# Side chains at the interface of a nanobody and a DUF5678 protein

The target is a bacterial DUF5678 domain-containing protein.

Target sequence: MTDQPMRITMEEVTDPAELAQAREQDERFARNSAWLQRHATEIYTRYRGKCICVAGEELFTADSPEEALSQARAAHPEEGGSILMRYIPREKVARIYAY

Starting nanobody, numbered sequentially along the chain: QVQLVESGGGLVQPGGSLRLSCAASGFEDFLFIQYSMGWFRQAPGQGLEAVAAISGLDGRTYYADSVKGRFTISRDNSKNTLYLQMNSLRAEDTAVYYCAATERPFLLLPSDMDYWGQGTLVTVSS

Here is the predicted structure of the unmutated complex.
């Protein structure tokens, strides 16, 4: 999309400080996502039926998403929107493999 | 796989109102609250334009200057649905409106979005 308009700032959010913060949040999210990927086999086996959060490359688990998020925010208040959340299915999702 | 389905578009006179809905489904191990979501629009012969967005866990909202004060983005997590309330509609609001979503915490460009709806047409005409 070479002719697509450049990013429209929805409120002229082009302040360098806000952009830097957004990039930092995105990088933290990417680190948490990569961390989960590296540990996914164990986590998806061990915590079936649980909700998890990853913040600061640290795992938090609970029976509800609200509780897991509360734990993660308490331990890593700087993570904000960079916290990764998942529900771990009770059964293995075999359809993804079968096809 | 996450699917997004928009509804609520139609023909409306200038000064009128519409509410767009975007129903999300297909979650496996992803949670609706995790997604950052937004509305984008494309007028005939124009590129995609960001209209409004709501950040996932932060819940922060963003609006294009052209719609600020007239449009309100919101969502209902119990229904897995995103809304756009459009008031004081103008001819220049005529476009196909798309719902889009990503897990990423910062959302301002179409290229940041992982999932897209099919679009719903809004025509503002006398």
């Amino acid at each position: 999309m070479t002719d697509q308009p450049m990013r429209i700032t929805m409120e002229e959010v082009t302040d360098p400080a806000e952009l830097a913060q957004a990039r930092e949040q995105d990088e933290r999210f990417a680190r948490n996502s990569a961390w989960l990927q590296r540990h996914a086999t164990e986590i998806y086996t061990r915590y079936r039926g649980k909700c998890i959060c990853v913040a600061g490359e640290e795992l938090f688990t609970a029976d509800s998403p609200e509780e897991a998020l509360s734990q993660a925010r308490a331990a890593h208040p700087e993570e904000g929107g960079s916290i990764l959340m998942r529900y771990i299915p009770r059964e293995k999702v075999a359809r993804i493999y079968a096809y | 796989q996450v699917q997004l389905v928009e509804s609520g578009g139609g023909l409306v006179q200038p000064g009128g109102s519409l509410r767009l809905s975007c129903a999300a489904s297909g979650f496996e191990d992803f949670l609706f609250i995790q997604y950052s979501m937004g509305w984008f629009r494309q007028a005939p012969g124009q590129g995609l334009e960001a209209v409004a967005a709501i950040s996932g866990l932060d819940g922060r909202t963003y609006y294009a200057d052209s719609v600020k004060g007239r449009f309100t983005i919101s969502r209902d997590n119990s229904k897995n649905t995103l809304y756009l309330q459009m008031n004081s509609l103008r001819a220049e609001d005529t476009a196909v409106y798309y719902c889009a979503a990503t897990e990423r915490p910062f959302l301002l460009l179409p290229s940041d979005m992982d999932y897209w709806g099919q679009g719903t047409l809004v025509t503002v005409s006398s």

All structures and binding outcomes here are computed predictions, with no affinity measurements behind them.

## CDR1 and its neighbouring loops at the target strand

Swap in Q34Y+L109K and the nanobody ends up a weaker predicted binder than its parent, the starting design. In CDR1, Gln34 hydrogen-bonds to the backbone of target Ile83 and Met85, while Leu109 in CDR3 has no lasting partner. A bulky tyrosine may be unable to reproduce those bonds, but the variant cannot be placed reliably, and either change could be responsible.

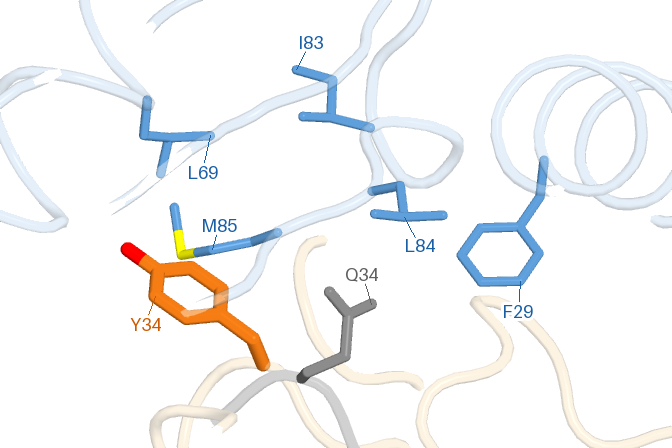
Q34Y beside target Ile83, Leu84 and Met85, with the old side chain gray, the new one orange and target residues blue. In every panel, a dashed line is a polar contact in that particular model; a bond that most other predictions lack is treated as absent in the text.

Introduced into the parent, D29M+Q34V produces a large loss in predicted binding. Asp29 in CDR1 hydrogen-bonds to target Tyr44, rests against Pro89 and pairs its backbone with that of Tyr87. The variant's pose is uncertain, but both changes replace a hydrogen-bonding side chain with a nonpolar one, which probably loosens CDR1.

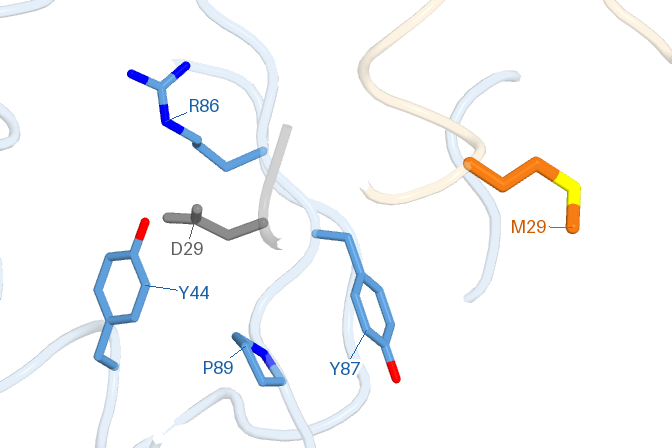
D29M laid onto the parent's pose, near target Tyr44, Tyr87 and Pro89.

Predicted affinity following L31N+Y62K turns out about unchanged, and the parent stays. Binder position 31 trades nonpolar contact with target Met85 for a hydrogen bond to the Tyr87 backbone. In CDR2, Lys62 keeps the tyrosine's contact with target Met10 and adds a salt bridge to Glu18, while binder Leu57 loses touch with target Met85. Gains and losses appear to cancel.

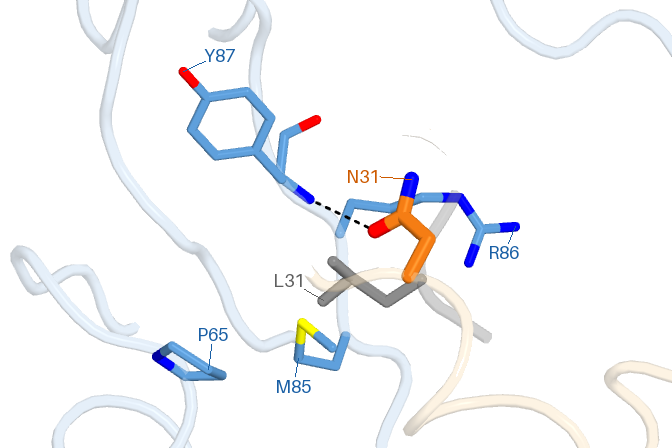
L31N near target Pro65, Met85, Arg86 and Tyr87.

As a variant of the parent, Q34L+E103W is predicted to be a much weaker binder. Glu103 in CDR3 lies against target Phe29 and forms a salt bridge with Arg86. Tryptophan cannot supply that charge, nor leucine the amide of binder Gln34. Both losses plausibly matter, though no dependable structure shows their effects.

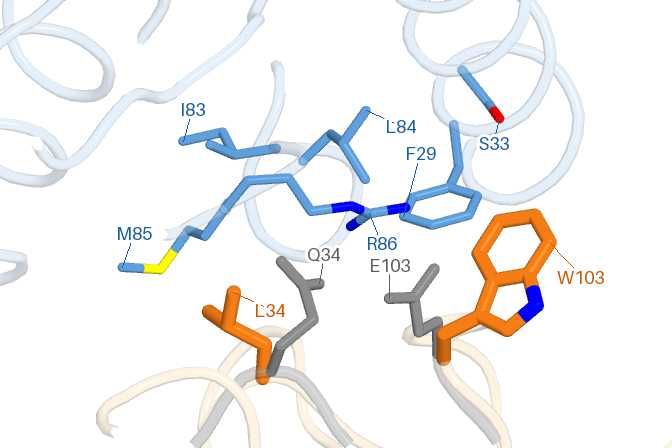
Q34L+E103W laid onto the parent's pose, with target Phe29, Met85 and Arg86.

Once L57Q+D58N is made in CDR2, the binder is expected to grip about as tightly as the parent, which is retained. Gln57 preserves the leucine's contacts with target Leu69, Met85 and Arg73, and hydrogen-bonds to the backbone of Ile83 instead of resting against that residue. Binder position 58 remains peripheral. The pose shifts, bringing binder Leu31 to target Tyr87 and binder Leu109 to target Met10, without net benefit.

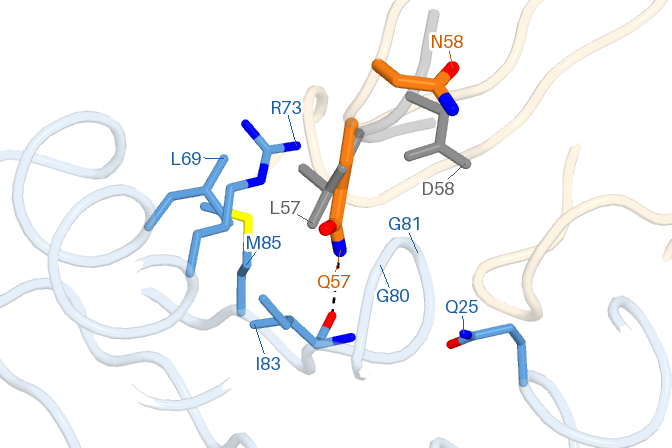
L57Q+D58N among target Leu69, Arg73, Ile83 and Met85.

Swap in L31T+D58P and the binder ends up weaker in the prediction. In the parent, Leu31 covers target Met85, and Asp58 only grazes target Gln25 and Gly81. Threonine offers less nonpolar surface and proline may distort CDR2, but without a trustworthy pose both explanations are conjecture.

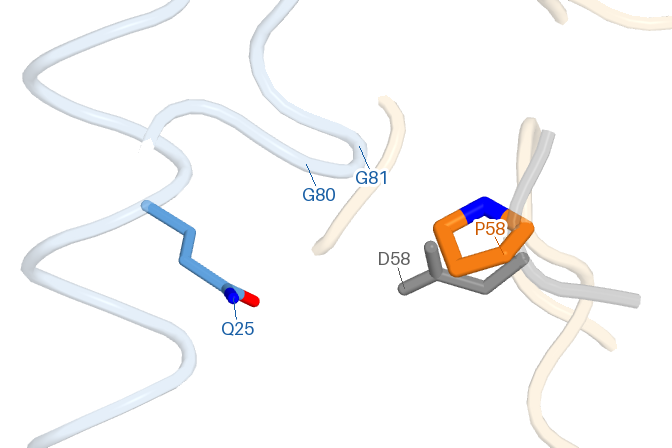
D58P near target Gln25, Gly80 and Gly81.

Introduced into the parent, D29E produces a gain in predicted binding and is carried forward. Binder Glu29 makes the same contacts as the aspartate: the hydrogen bond to target Tyr44, packing against Tyr44 and Pro89, and backbone pairing with Tyr87. The contacts therefore do not explain the gain, although an extra methylene might let the carboxylate reach its partner with less strain.

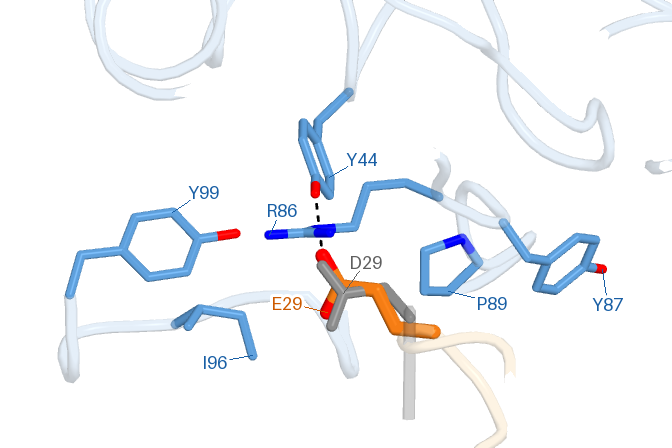
D29E beside target Tyr44, Arg86, Tyr87 and Pro89.

Computed affinity following L31N+P105R turns out lower than the new parent's. Binder Leu31 lies against target Met85 and Arg86, and Pro105 in CDR3 nestles against Gln25, Asp26 and Phe29 on a target helix. The variant's placement is unresolved. Since Asn31 is tolerated in an earlier pairing, suspicion leans toward the long, charged arginine, though it is not tested alone.

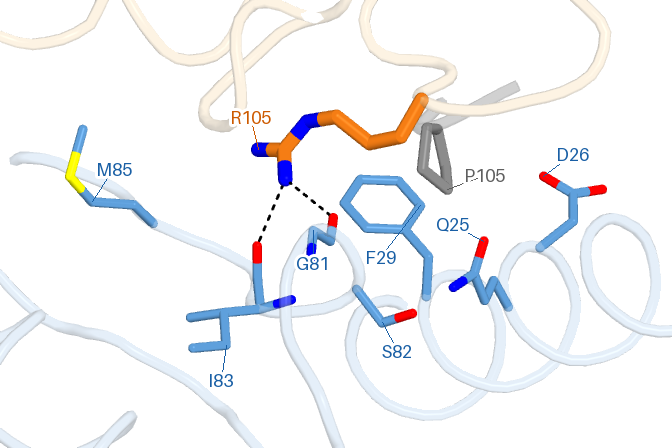
P105R facing target Gln25, Asp26, Phe29 and Gly81.

As a variant of the parent, F30L+Q34V is a weaker predicted binder. Leu30 still meets target Arg86 and Val34 still meets target Met85, but the glutamine's hydrogen bonds and its contact with target Leu84 are gone. Binder Leu31, Ile33 and Glu103 also lose contacts, although Leu31 gains target Pro65. Nonpolar contact alone seems a poor substitute for bonding to the strand's backbone.

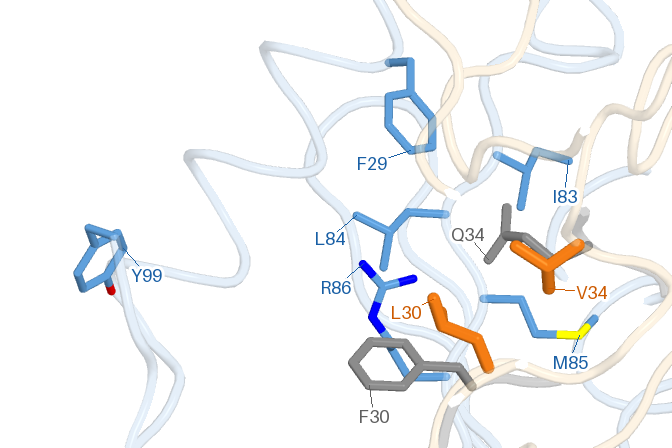
F30L+Q34V along target Ile83, Leu84, Met85 and Arg86.

Once Q34N is made, the binder is expected to grip far more loosely than the parent. This round isolates binder position 34, keeping the amide while shortening the side chain by one methylene. No reliable pose emerges, but the likely lesson is that the amide needs glutamine's reach to meet the backbone of target Ile83 and Met85.

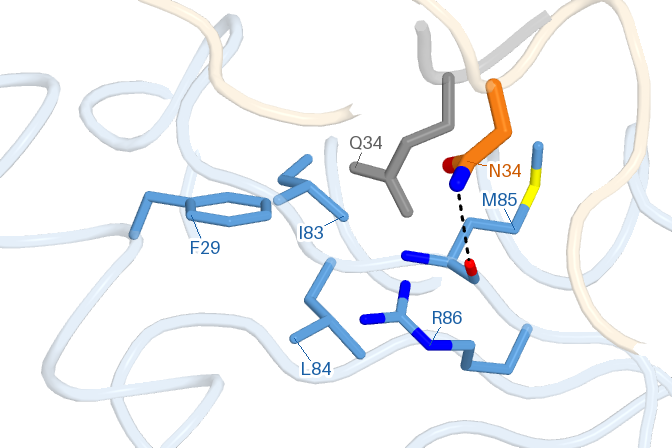
Q34N beside target Ile83, Leu84 and Met85.

## CDR2 and CDR3 against the target helices

Swap in A53S+F106P and the nanobody ends up a weaker binder in the model. Ala53 in CDR2 brushes target Met10, whereas serine finds no steady partner. Phe106 in CDR3 rests on target Ala22, which proline scarcely reaches. Losing the aromatic surface may be the greater cost, and a new contact between binder Arg104 and target Phe29 does not compensate.

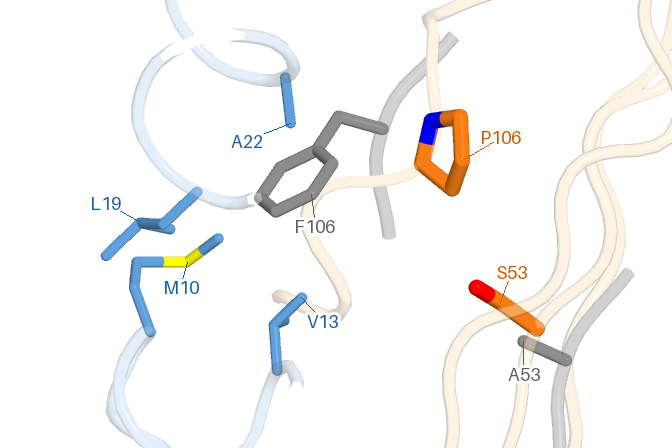
A53S+F106P with target Met10, Val13, Leu19 and Ala22.

Introduced into the parent, F30L+L57R produces a steep loss in predicted binding. Binder Phe30 lies against target Arg86, while binder Leu57 sits among target Leu69, Gly81 and Ile83, its backbone bonded to Arg73. Glutamine is tolerated at 57, so arginine's size or its charge near target Arg73 may be at fault. The pose is doubtful, however, and F30L may contribute.

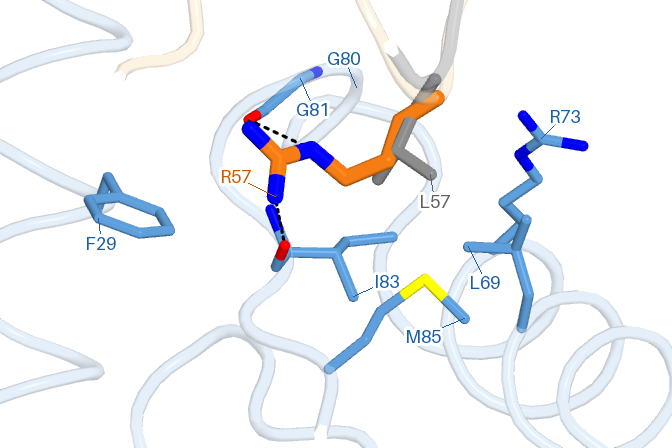
L57R among target Leu69, Arg73, Gly81 and Ile83.

Predicted affinity following R104N turns out far lower. Arg104 in CDR3 forms a salt bridge with target Asp26, for which asparagine has neither the charge nor the length. Although the variant cannot be positioned with confidence, this single change suggests that the ion pair is an important anchor.

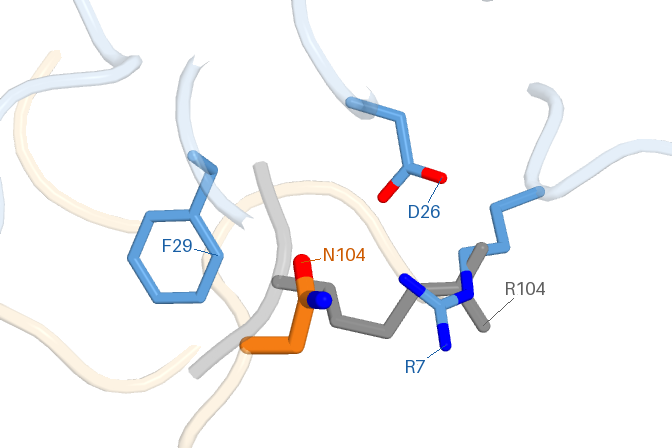
R104N near target Arg7, Asp26 and Phe29.

As a variant of the parent, D58E+L108F is a much stronger predicted binder, and both changes are kept. Where binder Asp58 only skims target Gln25, Glu58 hydrogen-bonds to it and lies against Gly80 and Gly81. In CDR3, Leu108 hardly reaches target Val13, whereas Phe108 settles against Met10. Binder Glu29 and Ala50 also pick up target Arg86 and Thr9, respectively. Both larger side chains seem to close gaps, but their contributions cannot be separated.

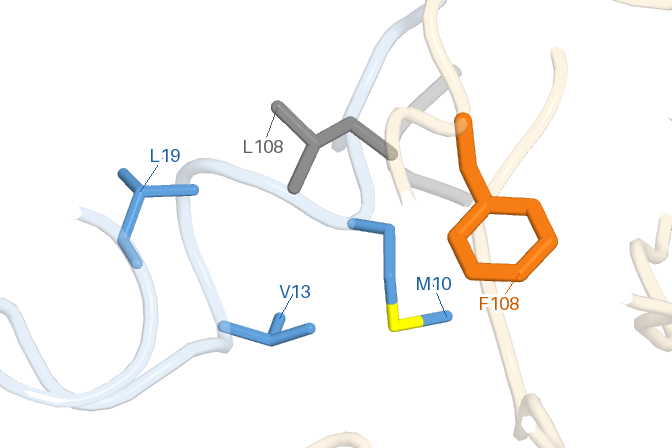
L108F beside target Met10, Val13 and Leu19.

## The target's N-terminal segment and the surrounding loop contacts

Once Y62N is made, the binder is expected to hold the target far more loosely than the new parent does. Tyr62 in CDR2 now rests on target Thr14, while asparagine makes no lasting contact. The pose shifts, and framework residues Glu49 and Ala50 lose contacts along target Ile8 and Thr9, including a backbone hydrogen bond. Given the earlier tolerance of lysine, reach and nonpolar surface may matter more here than aromaticity.

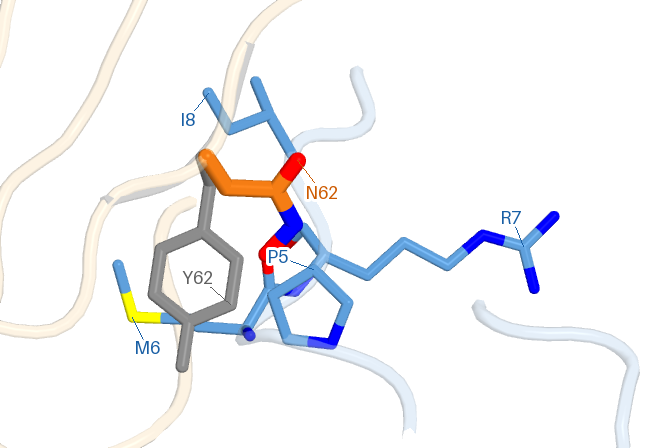
Y62N with the parent laid onto the variant's pose, showing target Pro5, Met6, Arg7 and Ile8.

Swap in I33M+P105H and the binder ends up far weaker by prediction. Met33 in CDR1 keeps target Met85 and adds Pro65. Binder His105 retains target Phe29 and hydrogen-bonds to the Gly81 backbone, but gives up the proline's contacts with Gln25 and Asp26. Framework Ala50 also parts from target Ile8, Thr9 and Met10. The local gains apparently cannot offset poorer seating on the helix and the N-terminal segment.

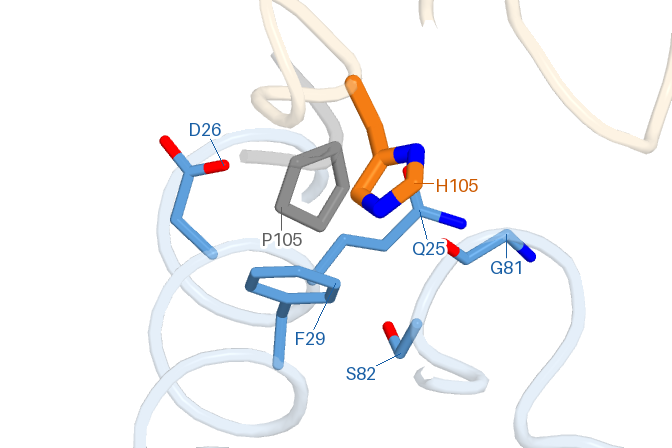
P105H facing target Gln25, Asp26, Phe29 and Gly81.

Introduced into the parent, L31E+E58Q produces a large loss in computed binding. The first change puts a charge where binder Leu31 covers target Met85 and Arg86; the second removes one where binder Glu58 bonds to target Gln25. Burying a carboxylate beside methionine could be costly, and an amide may make a weaker hydrogen bond, but the structure is too uncertain to decide.

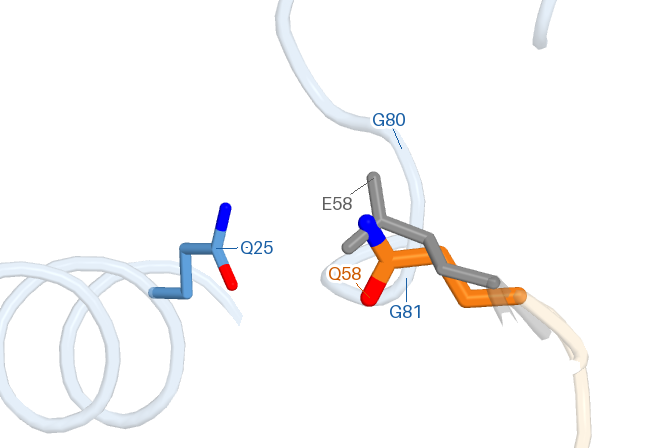
E58Q near target Gln25, Gly80 and Gly81.

Predicted affinity following L107I+L109S turns out higher, and both CDR3 changes are kept. Leu107 has no steady partner, while Ile107 lightly brushes target Met10. Binder Leu109 grazes target Glu11, and serine gives that up. Such marginal contacts do not explain the gain; a better loop shape or less exposed nonpolar surface might.

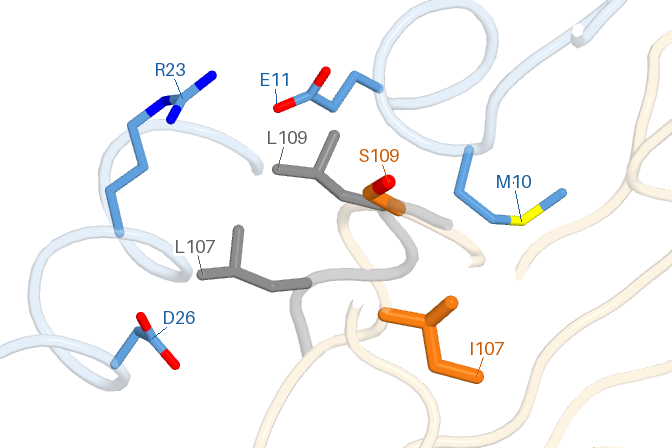
L107I+L109S with target Met10, Glu11, Arg23 and Asp26.

## The interface as a whole

The best design carries D29E+D58E+L107I+L108F+L109S. It is predicted to bind far more strongly than the start, and its interface is modelled with confidence.

Final sequence: QVQLVESGGGLVQPGGSLRLSCAASGFEEFLFIQYSMGWFRQAPGQGLEAVAAISGLEGRTYYADSVKGRFTISRDNSKNTLYLQMNSLRAEDTAVYYCAATERPFIFSPSDMDYWGQGTLVTVSS

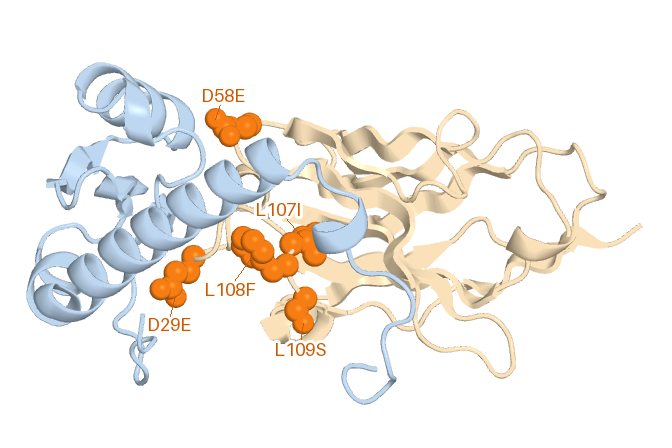
The whole final complex, with the target pale blue, the binder pale orange and side chains that differ from the start as orange spheres.

The predictions favor polar side chains long enough to reach their partners. Single changes support binder Gln34 at the backbone around target Met85, Arg104 opposite target Asp26, and Glu29 at target Tyr44. Paired changes suggest, less firmly, Glu58 at target Gln25 and Glu103 at target Arg86.

Around these anchors, the models favor close nonpolar contact. Binder Phe30, Leu31 and Ile33 line the target strand, compact Pro105 fits against the helix at target Phe29, and Phe106 and Phe108 cover the region around target Ala22. Binder Tyr62 meets target Met10 and Thr14, while the framework pairs with the target's N-terminal backbone. In particular pairings, binder positions 31, 57, 62 and 109 accept polar residues.

The predictions argue against shortening binder residues 34, 62 or 104, or replacing the Gln34 amide with a nonpolar or aromatic group. More tentatively, they disfavor bulky residues at 105, proline at 58 or 106, a negative charge at 31 and a positive charge at 57.